# Residue replacements in a minibinder against the molybdopterin synthase sulfur carrier subunit

The starting design is a helical, 64-residue minibinder that sits against the strands and C-terminal tail of its target, the molybdopterin synthase sulfur carrier subunit from the TACK group. All structures and binding outcomes here are computer predictions, not measurements.

Target sequence: MKVEVRAFATLSNLVGGGFLEVELPEGSTVGDLLADLARRLGRPFREAVMEEDGHLSKYVKVFVSGRDIDFLSGLDTTLKDGDEVALLPLAGGG

Starting design: SSEKEIINRLMEIIFTRLAGMSIEDKRKVLRRLEEVAAKTESEENKDLLEDLIPYVKKKIKEAQ

Computed backbone of the complex, before any changes:
């Protein structure tokens, strides 16, 4: 299956200008996608989006085709063909 | 609400609700983004807003 990844702000430079198409096995999750991206893009991406224990950084938001994964299954959220995955840093400095 | 709370709420709206909004309501979201971008003294927040603004403009154009 194919998913589109769109990254914003400081994350866009890590994802090659902010947009990337990724092919994954059917039934892959958001966590599987991020692990695949970490393998492709390396340590700077992994450190920006993941904690050392493999959890999503608390400073990164992920949306899948119009849905916030915080209200779904988080990293265990299942992807489907044609999903758009948005990666954004949370706003800082309030 | 703090500036970061406002921006993070706009982010949620943009990525979970914008597609279903009228063109007029999409334009209200855009105006709010532009207002916060004009006021912010945070380089980090400005970078985020400057990426969100053209994204929302594109969604408005696609809906016309």
């Amino acid at each position: 299956m194919k998913v589109e990844v769109r990254a914003f702000a400081t994350l866009s430079n890590l994802v090659g200008g902010g947009f990337l198409e990724v092919e994954l096995p059917e039934g892959s999750t958001v966590g599987d996608l991020l692990a695949d991206l970490a393998r492709r893009l390396g340590r700077p991406f992994r450190e920006a989006v993941m904690e050392e224990d493999g959890h999503l950084s608390k400073y990164v938001k992920v949306f899948v085709s119009g849905r916030d994964i915080d209200f779904l299954s988080g990293l265990d959220t299942t992807l489907k063909d044609g999903d758009e995955v948005a990666l954004l840093p949370l706003a800082g400095g309030g | 609400s703090s500036e970061k709370e406002i921006i993070n709420r706009l982010m949620e709206i943009i990525f979970t609700r914008l597609a279903g909004m009228s063109i007029e309501d999409k334009r209200k979201v855009l105006r709010r983004l532009e207002e916060v971008a004009a006021k912010t003294e945070s380089e980090e927040n400005k970078d985020l807003l400057e990426d969100l603004i053209p994204y929302v403009k594109k969604k408005i154009k696609e809906a016309q």

On binder helix 1, M11, F15 and T16 cover a largely hydrophobic patch around target F8, F63 and L88, while K4, I7 and N8 meet the tail at target A91. Helix 3 adds L48, L52 and Y55, and its N45 and D51 hydrogen-bond to the target backbone. Residues belong to the binder unless marked as the target's.

## S42H

Loop residue S42 has no stable contact with the target. In the modelled complex, the S42H variant binds more favorably than the starting design and becomes the current lead. H42 rests against target G93, suggesting that the larger ring spans a gap serine cannot.

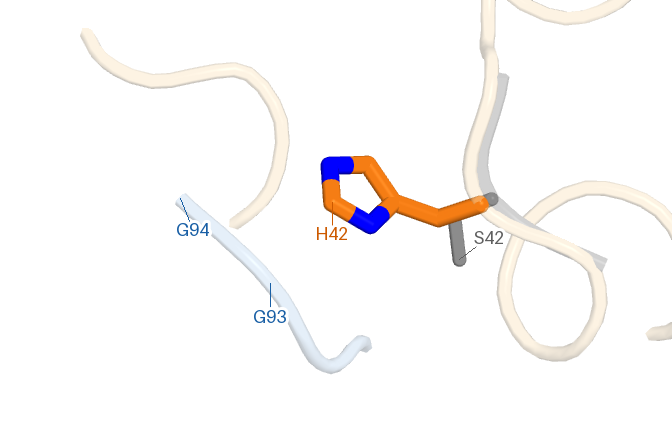
S42H near target G93 and G94, with the old side chain gray, the new one orange and target residues blue. Only one of the repeated predictions is pictured each time, with dashes for its possible hydrogen bonds; a bond that most other predictions lack is treated as absent in the text.

## E12G/F15M/K46R

E12 touches target F63 and the similarly charged D68, F15 contacts target F8, F63, A86 and L88, and K46 is outside the interface. These replacements are predicted to make the binder less potent than the current lead and are dropped. G12 only grazes target F63, M15 loses target A86, and M11 separates from target F63. Thinner packing or a helix loosened by glycine could be responsible.

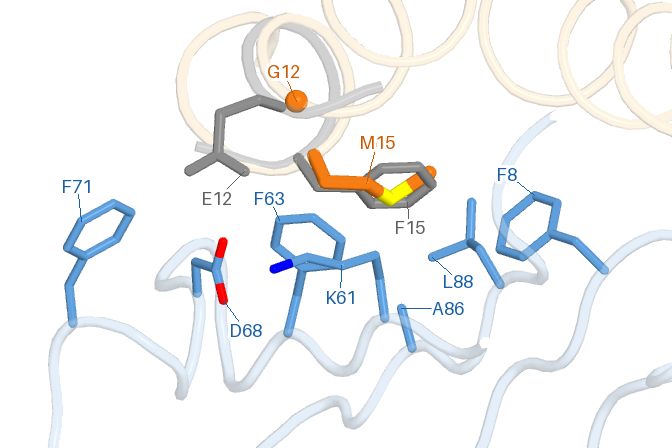
F15M and E12G with target F8, F63, D68, A86 and L88.

## N8V/M11I/N45W

N8 and N45 hydrogen-bond to the backbone of target A91 and G92, respectively, and M11 lies against target K61, F63 and L88. Versus the current lead, this candidate is predicted to bind far worse and is discarded. Both hydrogen bonds vanish, I11 hardly reaches target L88, and K4 and I7 release the tail. The tail's backbone probably needs polar partners, although the replacements are not separated here.

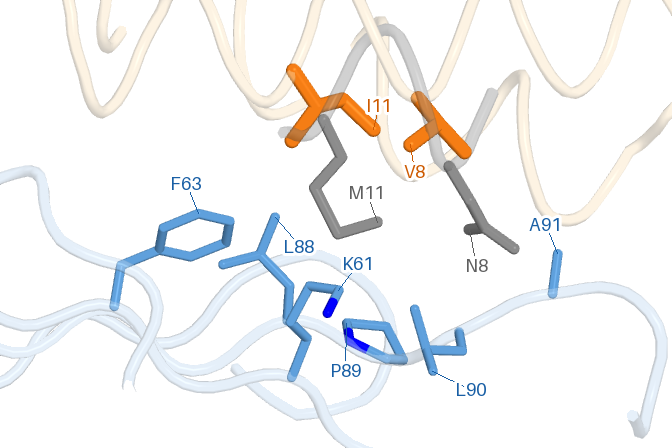
M11I and N8V with target K61, F63, L88, L90 and A91.

## D47S

D47, on helix 3, only brushes target A9. The D47S variant is computed to engage the target about as strongly as the current lead, which stays unchanged. Serine makes the same marginal contact, so the carboxylate appears to add little.

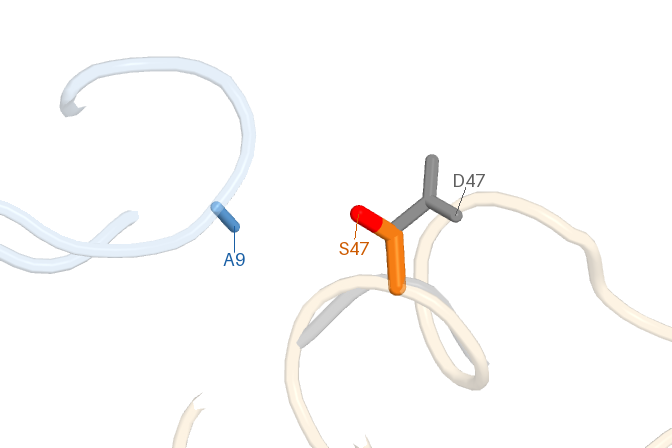
D47S beside target A9.

## K4A/D47S

This candidate pairs D47S with a replacement of K4, which lies against target A91 and G92. In the model it binds more favorably than the current lead, and both replacements are carried forward. A4 retains target A91, while H42 loses target G93. Since D47S alone is neutral, K4A likely drives the gain, but the contacts do not explain it.

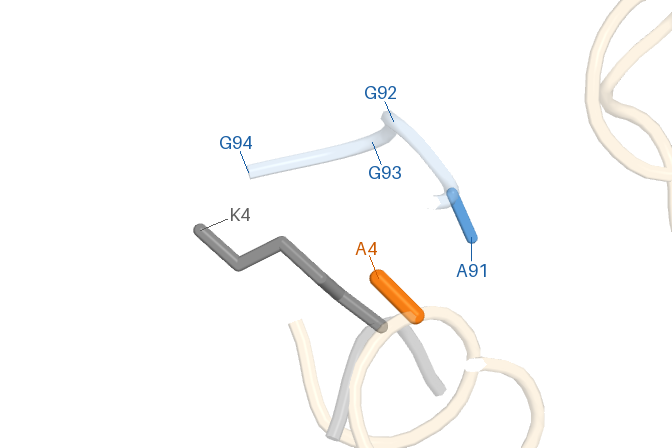
K4A beside target A91 through G94.

## K58E

K58, on helix 3, places a positive charge near target R6. K58E is expected to leave the binder about as potent as the current lead and is not adopted. Glutamate forms a salt bridge with target R6, perhaps too exposed to water to be worth much.

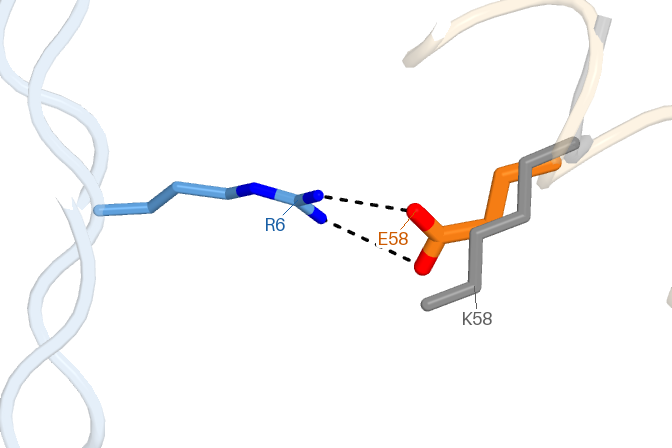
K58E beside target R6.

## E24P

E24 sits on helix 2, clear of the target. Versus the current lead, E24P is predicted to bind about equally well and is set aside. Proline makes no contact either, which probably accounts for the result.

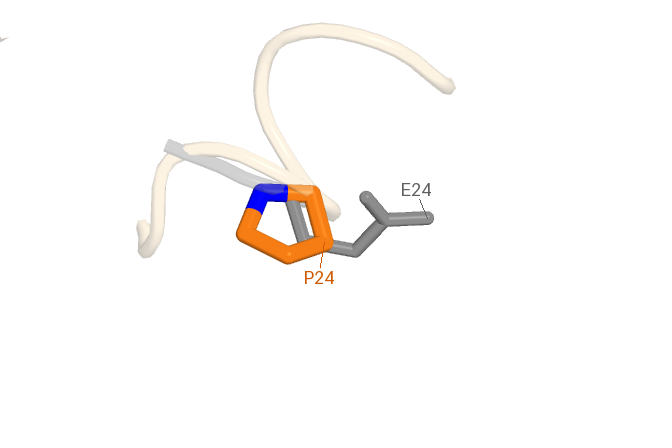
E24P, with no target residue close enough to show.

## E12H/E44L/K58E

E12 and K58 face like charges at target D68 and R6, respectively, while E44 on helix 3 has no lasting partner. The variant is computed to engage the target more strongly than the current lead and takes its place.

H12 keeps its contact with target F63 and hydrogen-bonds to target D68, plausibly relieving repulsion. L44 adds nonpolar contact with target P89, and E58 pairs with target R6. Nearby, H42, N45 and S47 gain contacts with target G92, A91 and A9. K58E alone is neutral, which points toward E12H, E44L or the combination.

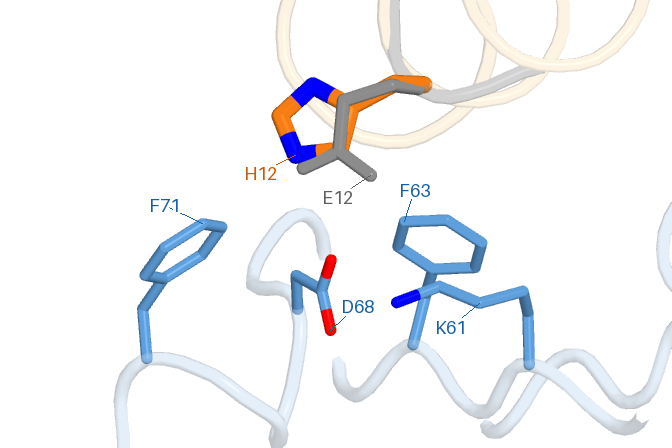
E12H with target K61, F63, D68 and F71.

## M11I

M11 spans target K61, F63 and L88. In the modelled complex, M11I binds about as favorably as the current lead and is not retained. Isoleucine loses target K61 but keeps both hydrophobic partners, which seems sufficient. M11I alone is therefore unlikely to explain the N8V/M11I/N45W result.

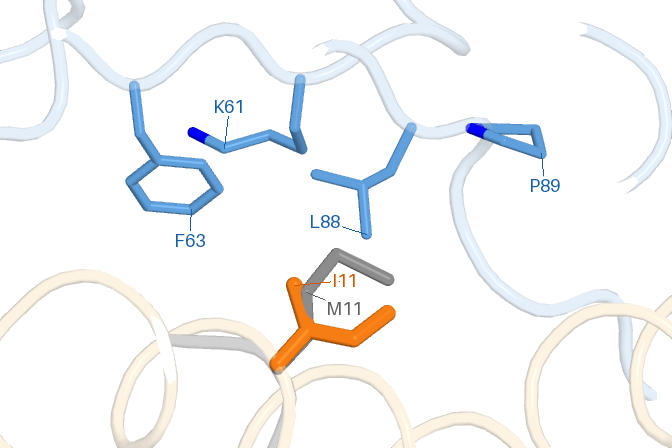
M11I with target K61, F63, L88 and P89.

## N45I/D51E/L52V

N45 and D51 hydrogen-bond to the backbone of target G92 and A9, respectively, and D51 and L52 both touch target F8. These replacements are predicted to render the binder far less potent than the current lead and are dropped. I45 cannot make asparagine's hydrogen bond, and A4 and I7 lose tail contacts. E51 gains a bond to target S12, V52 still meets target F8, and K59 pairs with target E84. These additions apparently fail to offset a looser hold on the tail.

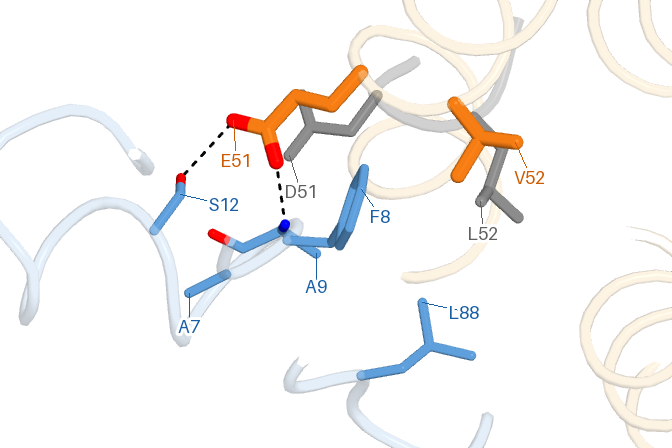
D51E and L52V with target F8, A9, S12 and L88.

## F15M

F15 sits among target F8, F63, A86 and L88. Versus the current lead, F15M is predicted to bind about equally well, and phenylalanine stays. M15 gives up target A86 and M11 loses target F63, yet a flexible hydrophobic chain seems an adequate filler. This casts suspicion on E12G in the earlier E12G/F15M/K46R candidate, though the background differs.

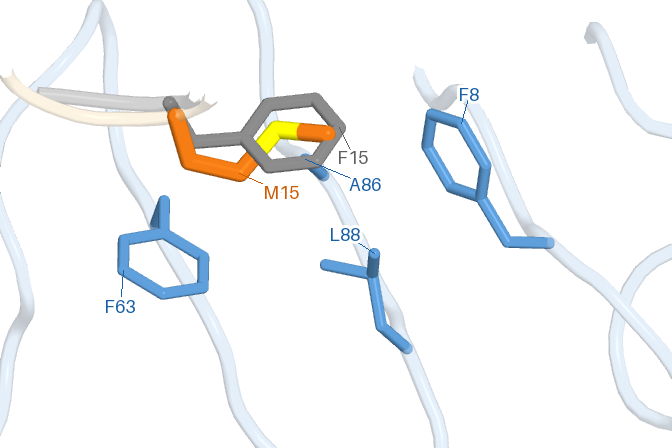
F15M with target F8, F63, A86 and L88.

## L44I/N45D/S47P

L44 contacts target P89, N45 holds target A91 and G92, and S47 touches target A9. The variant is computed to engage the target less strongly than the current lead and is discarded. I44 shifts to target G93, D45 keeps the backbone bond, and P47 scarcely reaches target A9. Proline may distort helix 3, and the new charge or lost packing could also contribute.

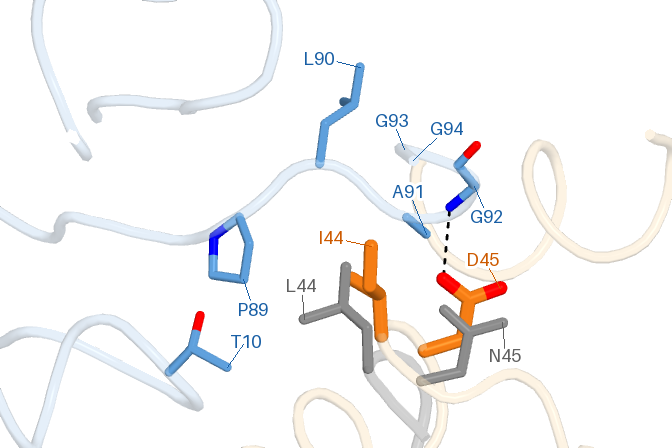
L44I and N45D with target T10 and P89 through G94.

## E58S

E58 forms the salt bridge to target R6. In the model, E58S binds about as favorably as the current lead, which is kept. Serine has no persistent contact, again suggesting that this charge pair contributes little.

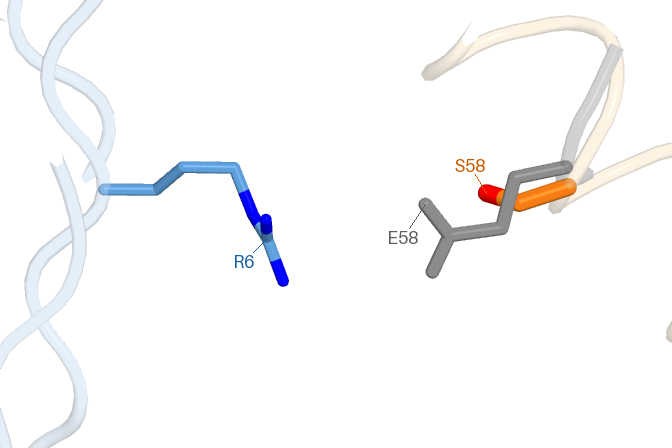
E58S near target R6.

## R27K/E41R/E50R

R27 on helix 2, E41 in a loop and E50 on helix 3 all lack stable target contacts. Their replacement is expected to leave the binder about as potent as the current lead and is not adopted. The new side chains also stay off the target, so their charge probably matters little.

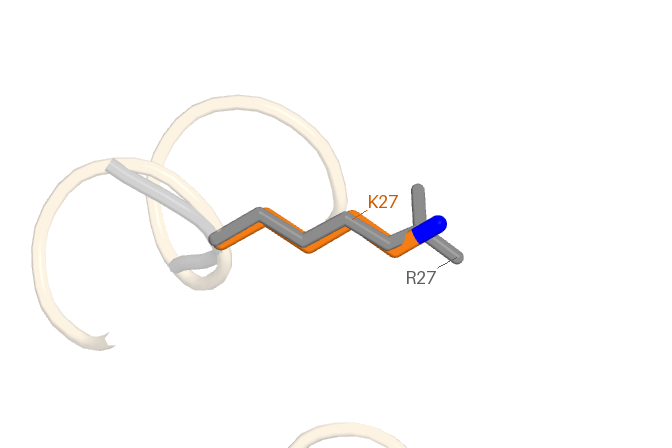
R27K, with no target residue near enough to draw.

## D51E

D51 touches target F8 and hydrogen-bonds to the backbone of target A9. Versus the current lead, D51E is predicted to bind worse and is dropped. Glutamate keeps both interactions and adds a bond to target S12, but S47 loses target A9. The longer chain may push helix 3 off this loop, and it may share in the N45I/D51E/L52V loss.

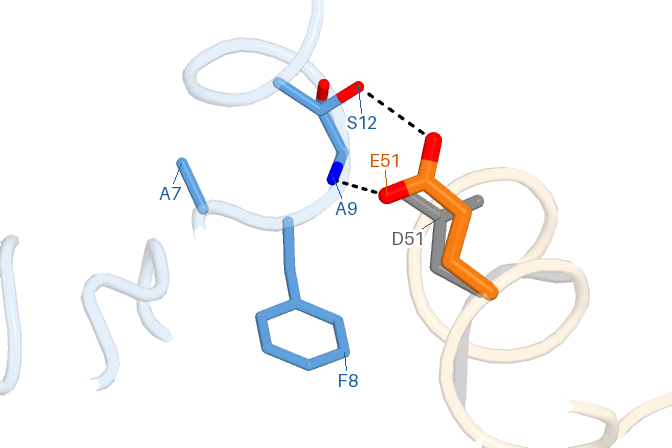
D51E with target A7, F8, A9 and S12.

## S1P/K28R

The N-terminal S1 touches target G94, while K28 on helix 2 has no target partner. The variant is computed to engage the target about as strongly as the current lead and is set aside. Neither new residue holds a contact, so the one at the tail's tip appears dispensable.

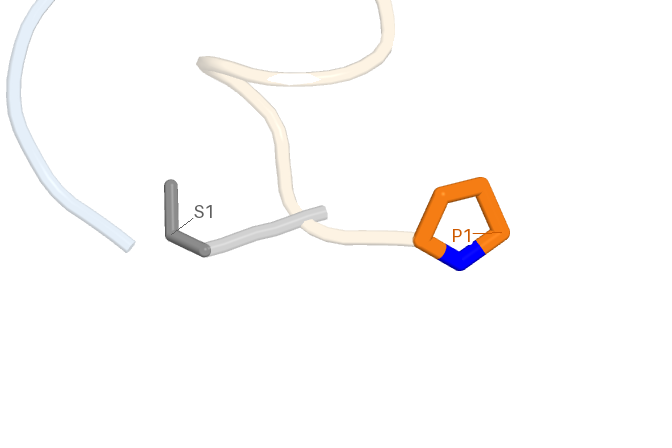
S1P, with the old binder overlaid on the new pose and no target residue close enough to show.

## T16S

T16, on helix 1, rests against target F63 and G66. In the modelled complex, T16S binds far less favorably than the current lead and is discarded. Serine only skims target F63, G66 and D68; M11 loses target K61 and F63, and D51 loses target F8. Threonine's extra methyl group likely helps seat the helix, so its removal is felt across the interface.

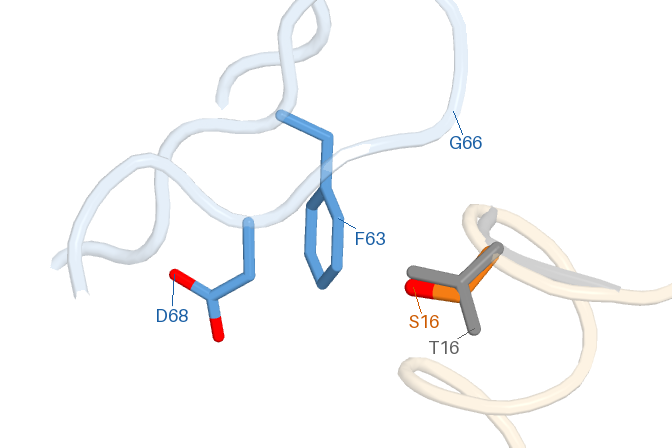
T16S with target F63, G66 and D68.

## E50R

E50 neighbors D51 but makes no consistent target contact. E50R is predicted to leave the binder about as potent as the current lead and is not retained. Arginine finds no partner either, which likely explains why the charge reversal is tolerated.

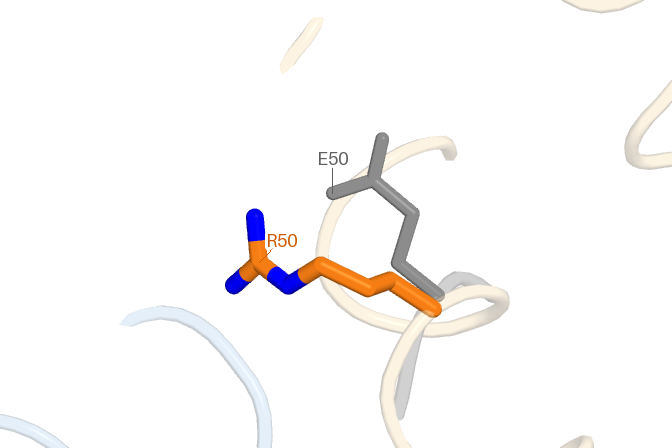
E50R, with no target residue within drawing range.

## N8W/L52W

N8 contacts target L90 and hydrogen-bonds to the backbone of target A91, while L52 meets target F8. Versus the current lead, this candidate is predicted to bind far worse and is dropped. W52 reaches target F8 and L88, but W8 holds no contact, and A4 and I7 lose the tail. As with N8V/M11I/N45W, the missing asparagine is a plausible cause, though crowding by W52 cannot be excluded.

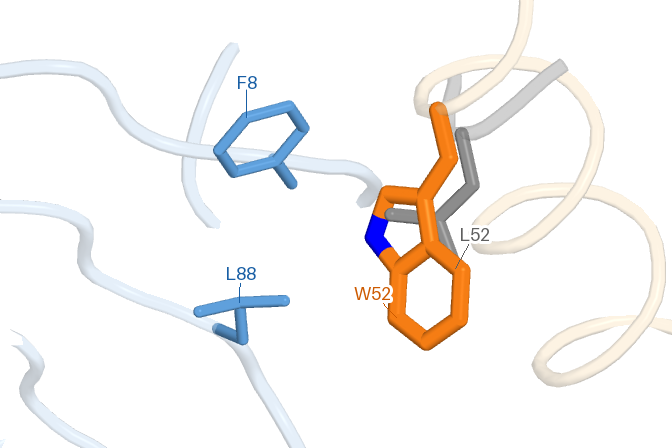
L52W with target F8 and L88.

## The final design: K4A/E12H/S42H/E44L/D47S/K58E

The best design is the lead established by E12H/E44L/K58E. It is predicted to bind far better than the starting design, and its interface is modelled with confidence.

Final sequence: SSEAEIINRLMHIIFTRLAGMSIEDKRKVLRRLEEVAAKTEHELNKSLLEDLIPYVKEKIKEAQ

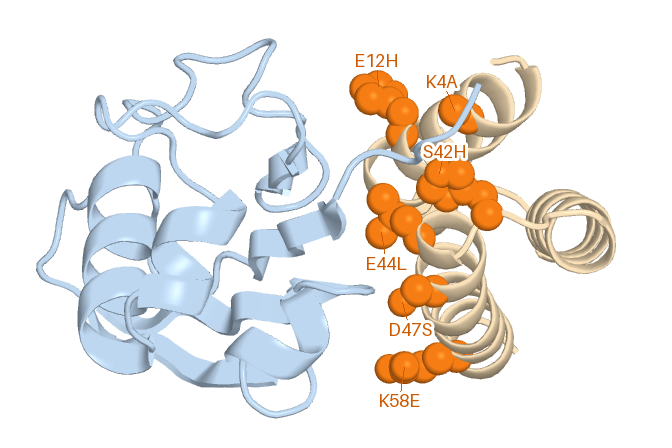
The final complex, with the target pale blue, the binder pale orange and side chains that differ from the start as orange spheres.

## What the predictions favor

The predictions favor hydrophobic cover over target F8, F63 and L88. Binder position 11 accepts methionine or isoleucine and position 15 phenylalanine or methionine, whereas position 16 strongly prefers threonine to serine. L48, L52 and Y55 extend this surface, though none is varied alone.

Along the target's tail and its A9 loop, the models favor short polar side chains that bond to backbone: N8, N45 and D51. Every candidate replacing either asparagine fares worse, always alongside other replacements. The improved designs also carry a small residue at 4, histidine at 42 and, introduced together, histidine at 12 facing target D68 and leucine at 44 against target P89.

Charge changes at 50 and 58 make little predicted difference. The changes to avoid are trimming T16, lengthening D51 and, on the evidence of combined replacements, putting hydrophobic residues at 8 or 45, glycine at 12 or proline at 47.